A histidine on the opening strand of the target, next to a phenylalanine, marks the site examined here. The target is a type II toxin-antitoxin RelE/ParE family toxin from Stomatobaculum longum, possibly a single domain of it. The binder is a nanobody, numbered sequentially along its chain. All structures and binding changes are computed, and none is measured.

Target: MNQLHFSPSAQQDLLKIKQYIEEELRNPTAAESTVQRILQSLHILKQYAQAGTPLATLTAVKTDYRFITGGNYMSFYRIRQTDIYIDRILYSHRDYLRTLLQPAPSADNSDDEAETFH

Starting design: EVQLVESGGGLVQPGGSLRLSCAASGFTFSQYYMAWFRQAPGKEREFVAESTRRGRTYYGASVVGRFTMSRDDSKNTVYLQMNSLRAEDTAVYYCAASRERGTTNGDYYWGQGTLVTVSS

This is the structural model for those sequences.
């Protein structure tokens, strides 16, 4: 059974999605259901780490990111053995490649083993 | 000799908040990954949160967006701020420490746990 780890950026992405729907769209029921749909879309990774689509099939940039779509949101993740790192959760109709490939707040200063790519 | 002592557990109503602490001793704190796990009766131990040696935090799916972990190397202490608590968060919460990275089958030192009960 694989373990899902949500990064600081992914947690912030979820909070911003929830806050927008709750406050700007004034729909707390839809905010909760959207968050649950995103989390449910990732559940398959507990058994099948490679179930998401490799991002490398869609871009010339060398990357080991994969993604899964839940509603209008794409969750971008990387695999390290039995650990699945969810790095970003982004709206599918925006330029997510630009957002994903820019340095995260900890990307340049990370010696963390959690950010090791395979 | 490694010791991890959790505190801050208690009874809280749904929607409430609690803050757990774990005081660590017997090892060079800054060289260890720190984590929180939980176990409800009759269930498997579940990953809640981890902090890398440099303080980057990661969260499990069941708590992401509601829980925040932090570490204070000057006090050899980690914290878990738990917000928007639900009945399903009821469990014994364990602090854990490891030299090596590994969340599902890692070699952790374990504390004795602190009970959190979320009930109306």

The binder's CDR2 and nearby framework lie along target Q3 to Q11, while CDR3 reaches target R80 to Y85. Each step modifies the running best, initially the starting design.

## Step 1: Y33D and T52A

Y33 in CDR1 has no lasting target contact, and T52 in CDR2 grazes target D112. The variant is predicted to bind far worse. It yields no reliable bound structure, and the sparse original contacts do not explain why.

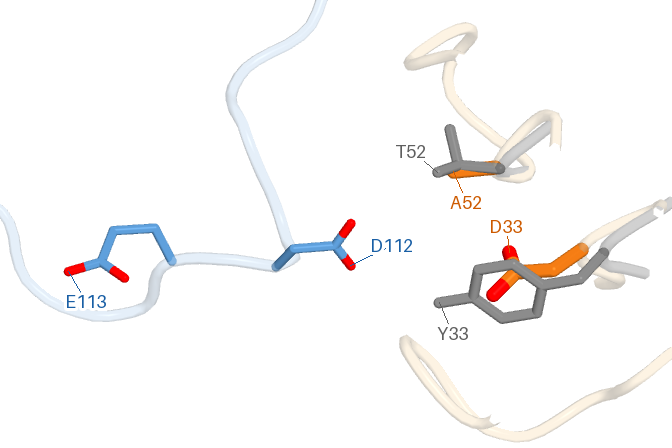
T52A and Y33D near target D112 and E113, with old side chains gray, new ones orange and target residues blue. Throughout, dashed lines are the polar contacts of just the one model drawn; the description keeps to bonds found in a majority of the models.

## Step 2: T103P and T104P

In CDR3, T103 rests against target Q3 and H5 and hydrogen-bonds to H5 and D83, while T104 bonds to target T82. We'd expect this variant's binding to be weaker than the running best's. The binder shifts, P103 loses contact and P104 only brushes target Q81. Proline lacks a hydroxyl and a backbone NH and stiffens the loop, which probably suits this polar patch poorly.

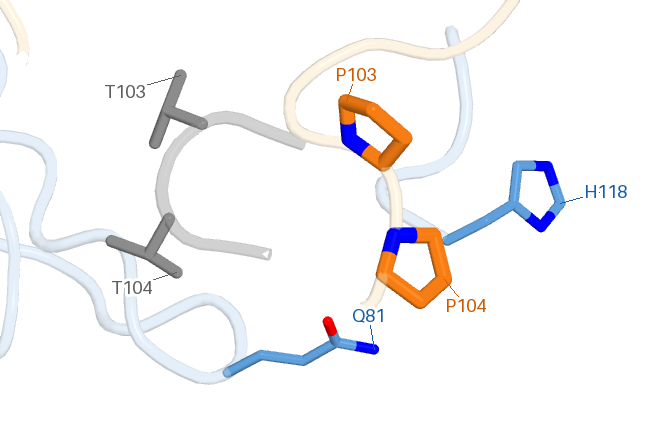
T103P and T104P near target Q81 and H118, with the old binder laid onto the new pose.

## Step 3: E50F and R101G

E50 in CDR2 hydrogen-bonds to target H5. R101 in CDR3 lies against target Y85, near the similarly charged R80. The predicted binding call is a loss. F50 touches target H5 without bonding, G101 makes no lasting contact, and the threonine bonds to target D83 and T82 disappear. Lost polar contacts or a looser CDR3 could be responsible.

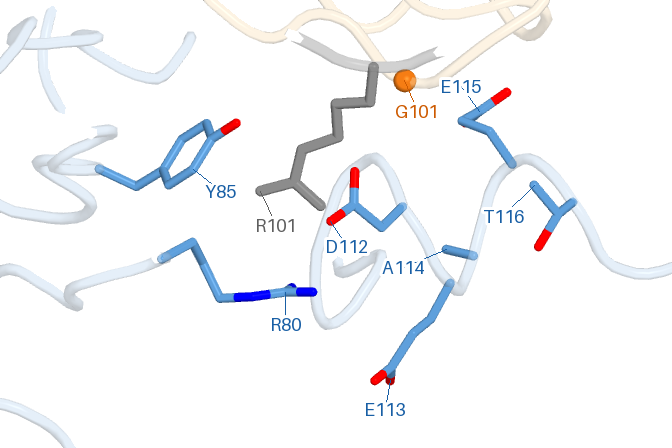
R101G with target R80, Y85 and D112 to T116.

## Step 4: Y58T and Y59V

In CDR2, Y58 covers target H5, F6, S7 and Y85. Y59 touches target Q11 and forms a backbone-to-backbone hydrogen bond with F6. Introducing both substitutions is predicted to raise binding, and they are carried forward.

T58 hydrogen-bonds to target H5, and binder E50 switches to target Y85. V59 keeps its predecessor's contacts, while framework V64 trades target Q11 for L39. Valine favors extended backbones and may let this segment seat better, though neither substitution is isolated.

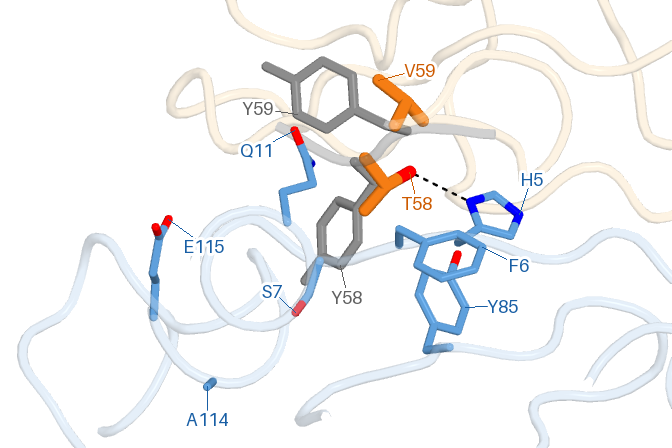
Y58T and Y59V with target H5, F6, S7, Q11 and Y85.

## Step 5: R54K and T57A

Both CDR2 residues make only glancing contacts, R54 with target A107 and D112, and T57 with target F6 to P8 and Q11. The variant is predicted to bind better and becomes the running best. K54 stays peripheral, but A57 forms a backbone hydrogen bond to target Q11, and T104 gains a bond to the backbone of target T82. The smaller alanine may allow a closer approach.

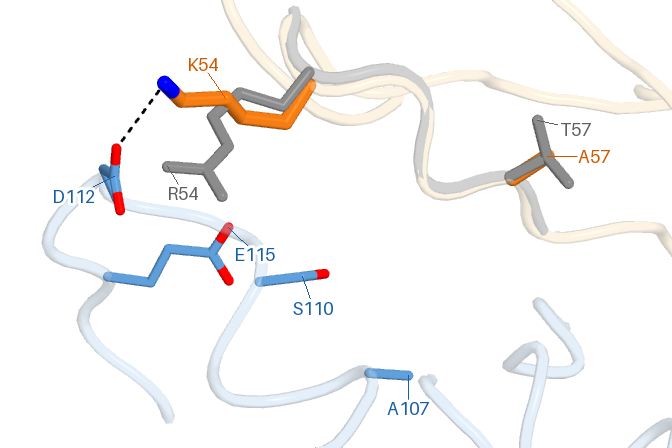
R54K and T57A with target A107, S110, D112 and E115.

## Step 6: A57S and V59Y

A57 bonds to target Q11, and V59 touches that residue while pairing with the backbone of target F6. We'd expect weaker binding than the running best's. Y59 retains the pairing, but S57 loses the Q11 bond, and CDR3 loses bonds to target R80 and T82. Framework V64 and G65 regain their contacts with target Q11, suggesting a return to the starting arrangement.

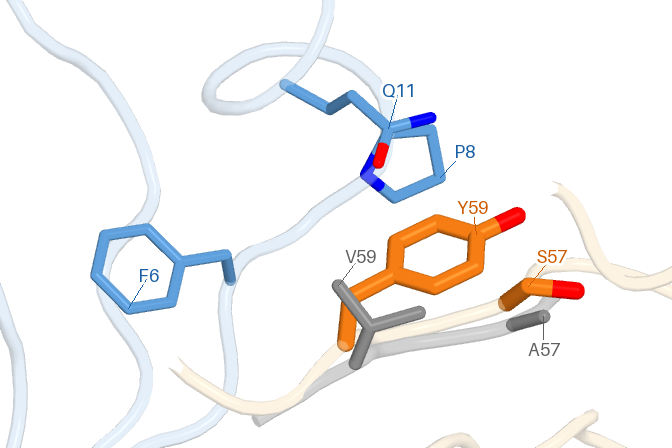
V59Y and A57S with target F6, P8 and Q11.

## Step 7: K54R and V59Y

K54 skims target S110 and D112, and V59 meets target F6 and Q11. The predicted call is a loss. R54 gains a backbone hydrogen bond to target D111, but the A57 bond to target Q11 and the V64 contact with target L39 disappear. Tyrosine again accompanies the earlier framework arrangement, making it the likelier cause.

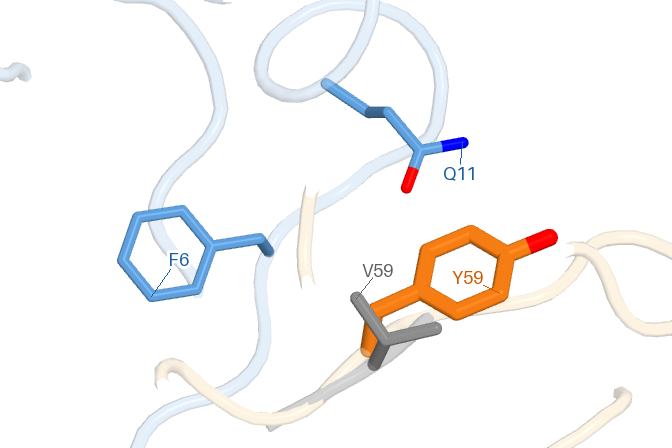
V59Y with target F6 and Q11.

## Step 8: R53H and T58R

R53 in CDR2 has no persistent target contact. T58 bonds to target H5 and touches F6 and Y85. Introducing the pair is predicted to lower binding sharply. H53 stays out of contact, while R58 spans the site and forms a salt bridge with target E113. CDR3, however, loses contacts with target Q81 to D83, which may outweigh the new charge pair.

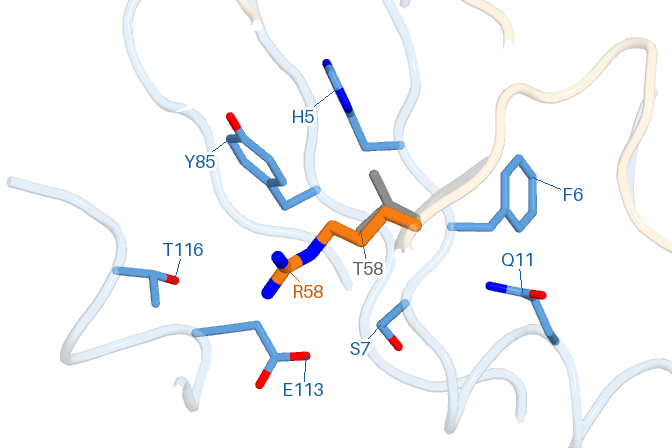
T58R with target H5, F6, S7, Y85 and E113.

## Step 9: E50D, G55S and T58Y

E50 now rests against target H5, G55 in CDR2 has no regular partner, and T58 contacts target H5, F6 and Y85. The variant is predicted to bind better, and all three substitutions are carried forward.

D50 hydrogen-bonds to target H5, Y58 extends its coverage to target S7, and S55 stays out of contact. Aspartate plausibly takes over the histidine bond while the ring supplies broader packing. Their shares cannot be separated, but the result suggests that step 4's gain did not require removing Y58.

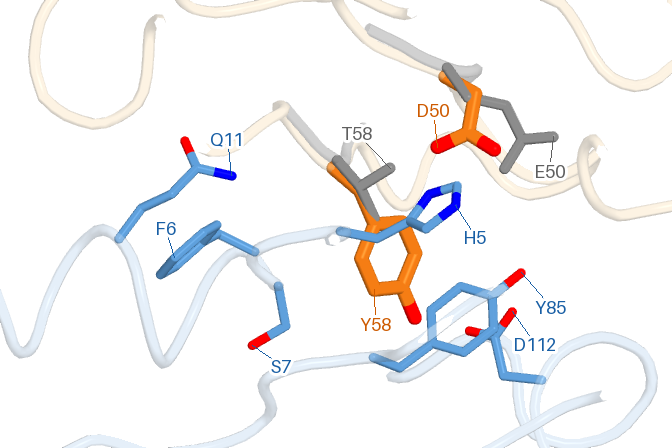
T58Y and E50D with target H5, F6, S7, Q11 and Y85.

## Step 10: Y58N and N105R

Y58 lies across target H5 to S7 and Y85, while N105 in CDR3 brushes target Q81. We'd expect binding far weaker than the running best's. R105 remains marginal, N58 reaches only target H5 and F6, and D50 loses its bond to target H5. Asparagine probably leaves much of the ring's space unfilled.

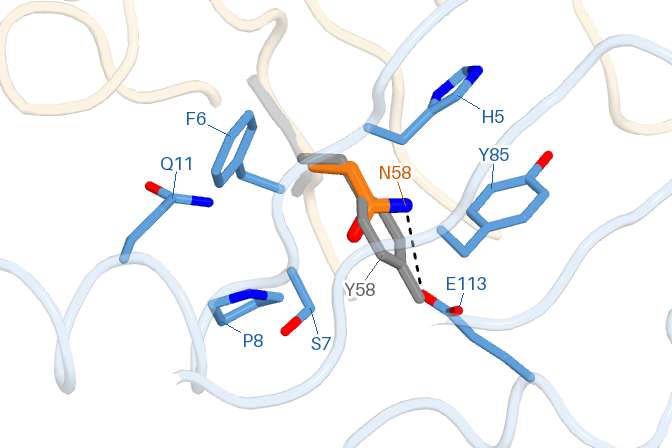
Y58N with target H5, F6, S7 and Y85.

## Step 11: R56K, R101Q and N105H

R56 in CDR2 leans on target P8. R101 contacts target R80 and Y85, with a backbone hydrogen bond to R80, and N105 grazes target Q81. The predicted call is essentially no change, so the running best stands. K56 keeps target P8 and adds D108, Q101 skims target Y85 and E113, and H105 loses contact. Relief of the repulsion from target R80 may offset the lost contacts.

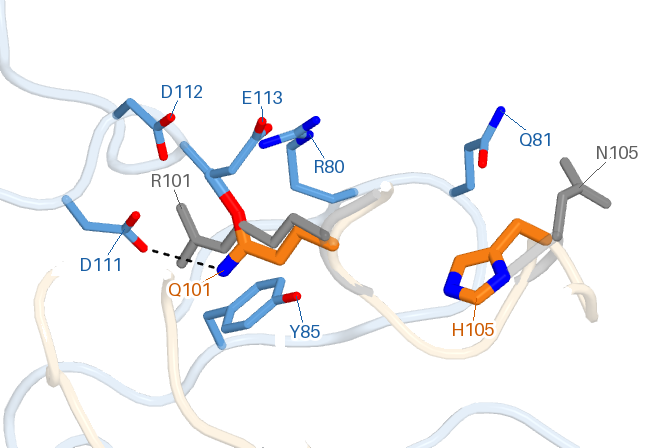
R101Q and N105H with target R80, Q81, Y85 and E113.

## Step 12: Y33R, T52S and G102A

The old contacts are all faint: Y33 with target D111, T52 with target D112, and G102 in CDR3 with target R80, D83 and Y85. Introducing these substitutions is predicted to lower binding greatly. None of the new residues holds a contact, and D50, R56 and R101 lose interactions with target H5, P8 and R80, respectively. The originals may support loop shape.

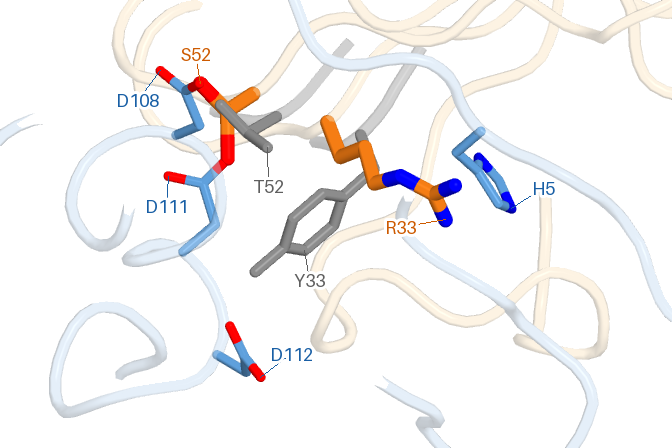
T52S and Y33R with target H5, D108, D111 and D112.

## Step 13: T52A and Y58N

T52 lightly touches target D112, and Y58 covers target H5 to S7 and Y85. The variant is predicted to bind far worse. A52 makes no lasting contact, and N58 again misses target S7 and Y85 while the D50 bond to target H5 disappears. Both substitutions appeared in earlier large losses, so either may contribute.

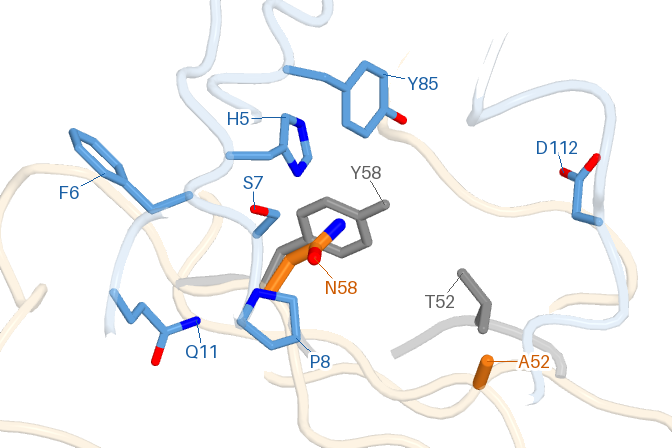
Y58N and T52A with target H5, F6, S7, Y85 and D112.

## Step 14: K54L and G102W

K54 grazes target S110 and D111, and G102 sits lightly by target R80, D83 and Y85. We'd expect weaker binding than the running best's. Neither larger residue gains firm contact, and R101 and T103 lose backbone bonds to target R80 and D83. Tryptophan may distort CDR3, while leucine removes a positive charge beside an acidic stretch.

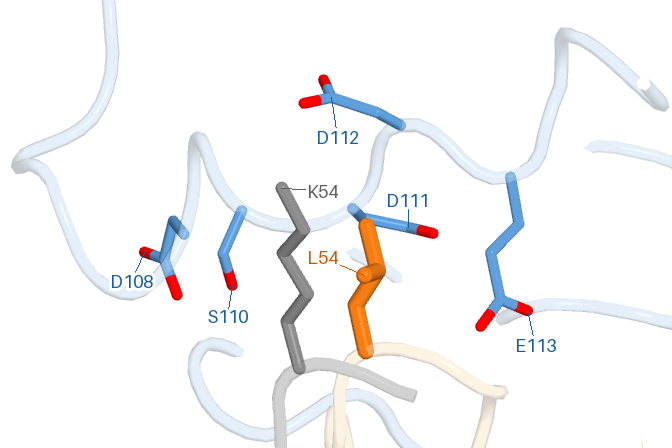
K54L with target D108 and S110 to E113.

## Step 15: V59Y and T104I

V59 meets target F6 and Q11. T104 touches target Q81 and hydrogen-bonds to T82 and D83. The predicted call is a large loss. I104 rests against target T82 but has no hydroxyl to bond with. Y59 keeps the backbone pairing, but A57 again loses its bond to target Q11. The two effects probably add up.

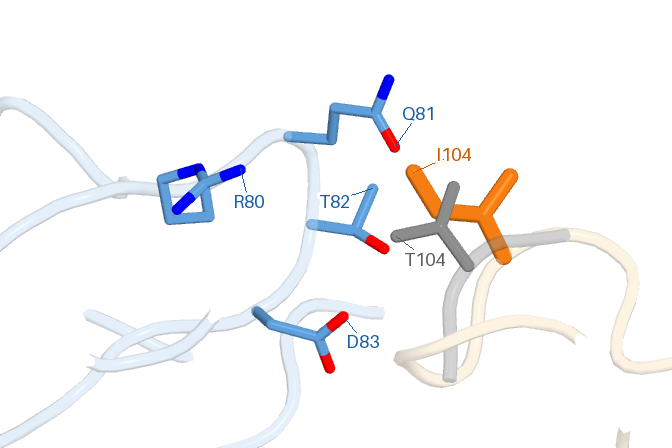
T104I with target R80 to D83.

## Step 16: Y33A and R56Y

Y33 brushes target D111, and R56 rests against target P8. Introducing the pair is predicted to lower binding. A33 has no contact, while Y56 keeps target P8 and adds S110. CDR3 loses bonds to target R80 and T82, perhaps indirectly, and the local contacts do not explain the decline.

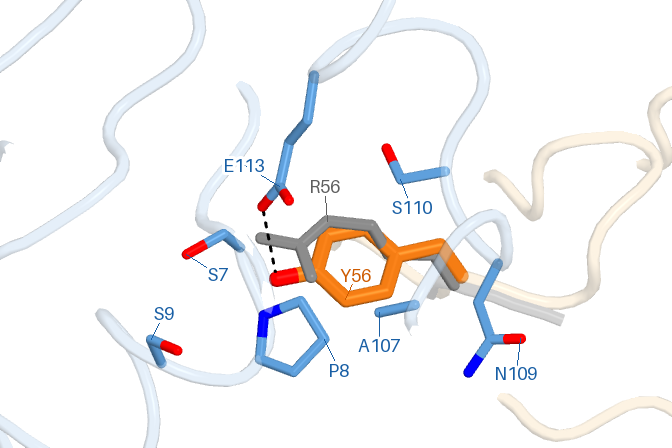
R56Y with target S7, P8, S9 and S110.

## The final design

The overall best comes from step 9 and differs from the start by E50D, R54K, G55S, T57A and Y59V. It is predicted to bind far better than the start, with a confidently modelled interface.

Final design: EVQLVESGGGLVQPGGSLRLSCAASGFTFSQYYMAWFRQAPGKEREFVADSTRKSRAYVGASVVGRFTMSRDDSKNTVYLQMNSLRAEDTAVYYCAASRERGTTNGDYYWGQGTLVTVSS

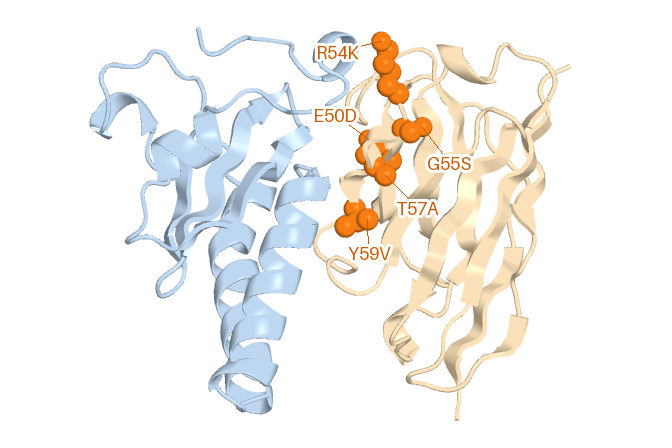
The final complex, with the target pale blue, the binder pale orange and side chains that differ from the start as orange spheres.

## What the target wants

The predictions favor a CDR2 that pairs with the target's opening strand through the backbone of position 59. Valine is preferred over tyrosine there, alongside a small alanine at 57 whose backbone reaches target Q11. They also favor tyrosine at 58, spanning target H5 to S7 and Y85, with aspartate at 50 bonding to H5. Threonine is workable at 58, whereas asparagine and arginine appear only in large predicted losses.

Framework F47, A61 and V64 add nonpolar packing along target Q3 to F6, with V64 reaching L14 and L39, although these positions were never varied. In CDR3, the predictions favor small hydroxyl-bearing residues at 103 and 104 for hydrogen bonding to target T82 and D83. Positions 56, 101 and 105 tolerate at least one set of polar replacements.

The predictions argue against prolines in the threonine pair, isoleucine at 104, and changes to Y33, T52 or G102, despite the faint contacts of those three. New contacts with the target's acidic tail do not make up for disrupting the main interface. Because every step combines substitutions, these single-position preferences remain inferences.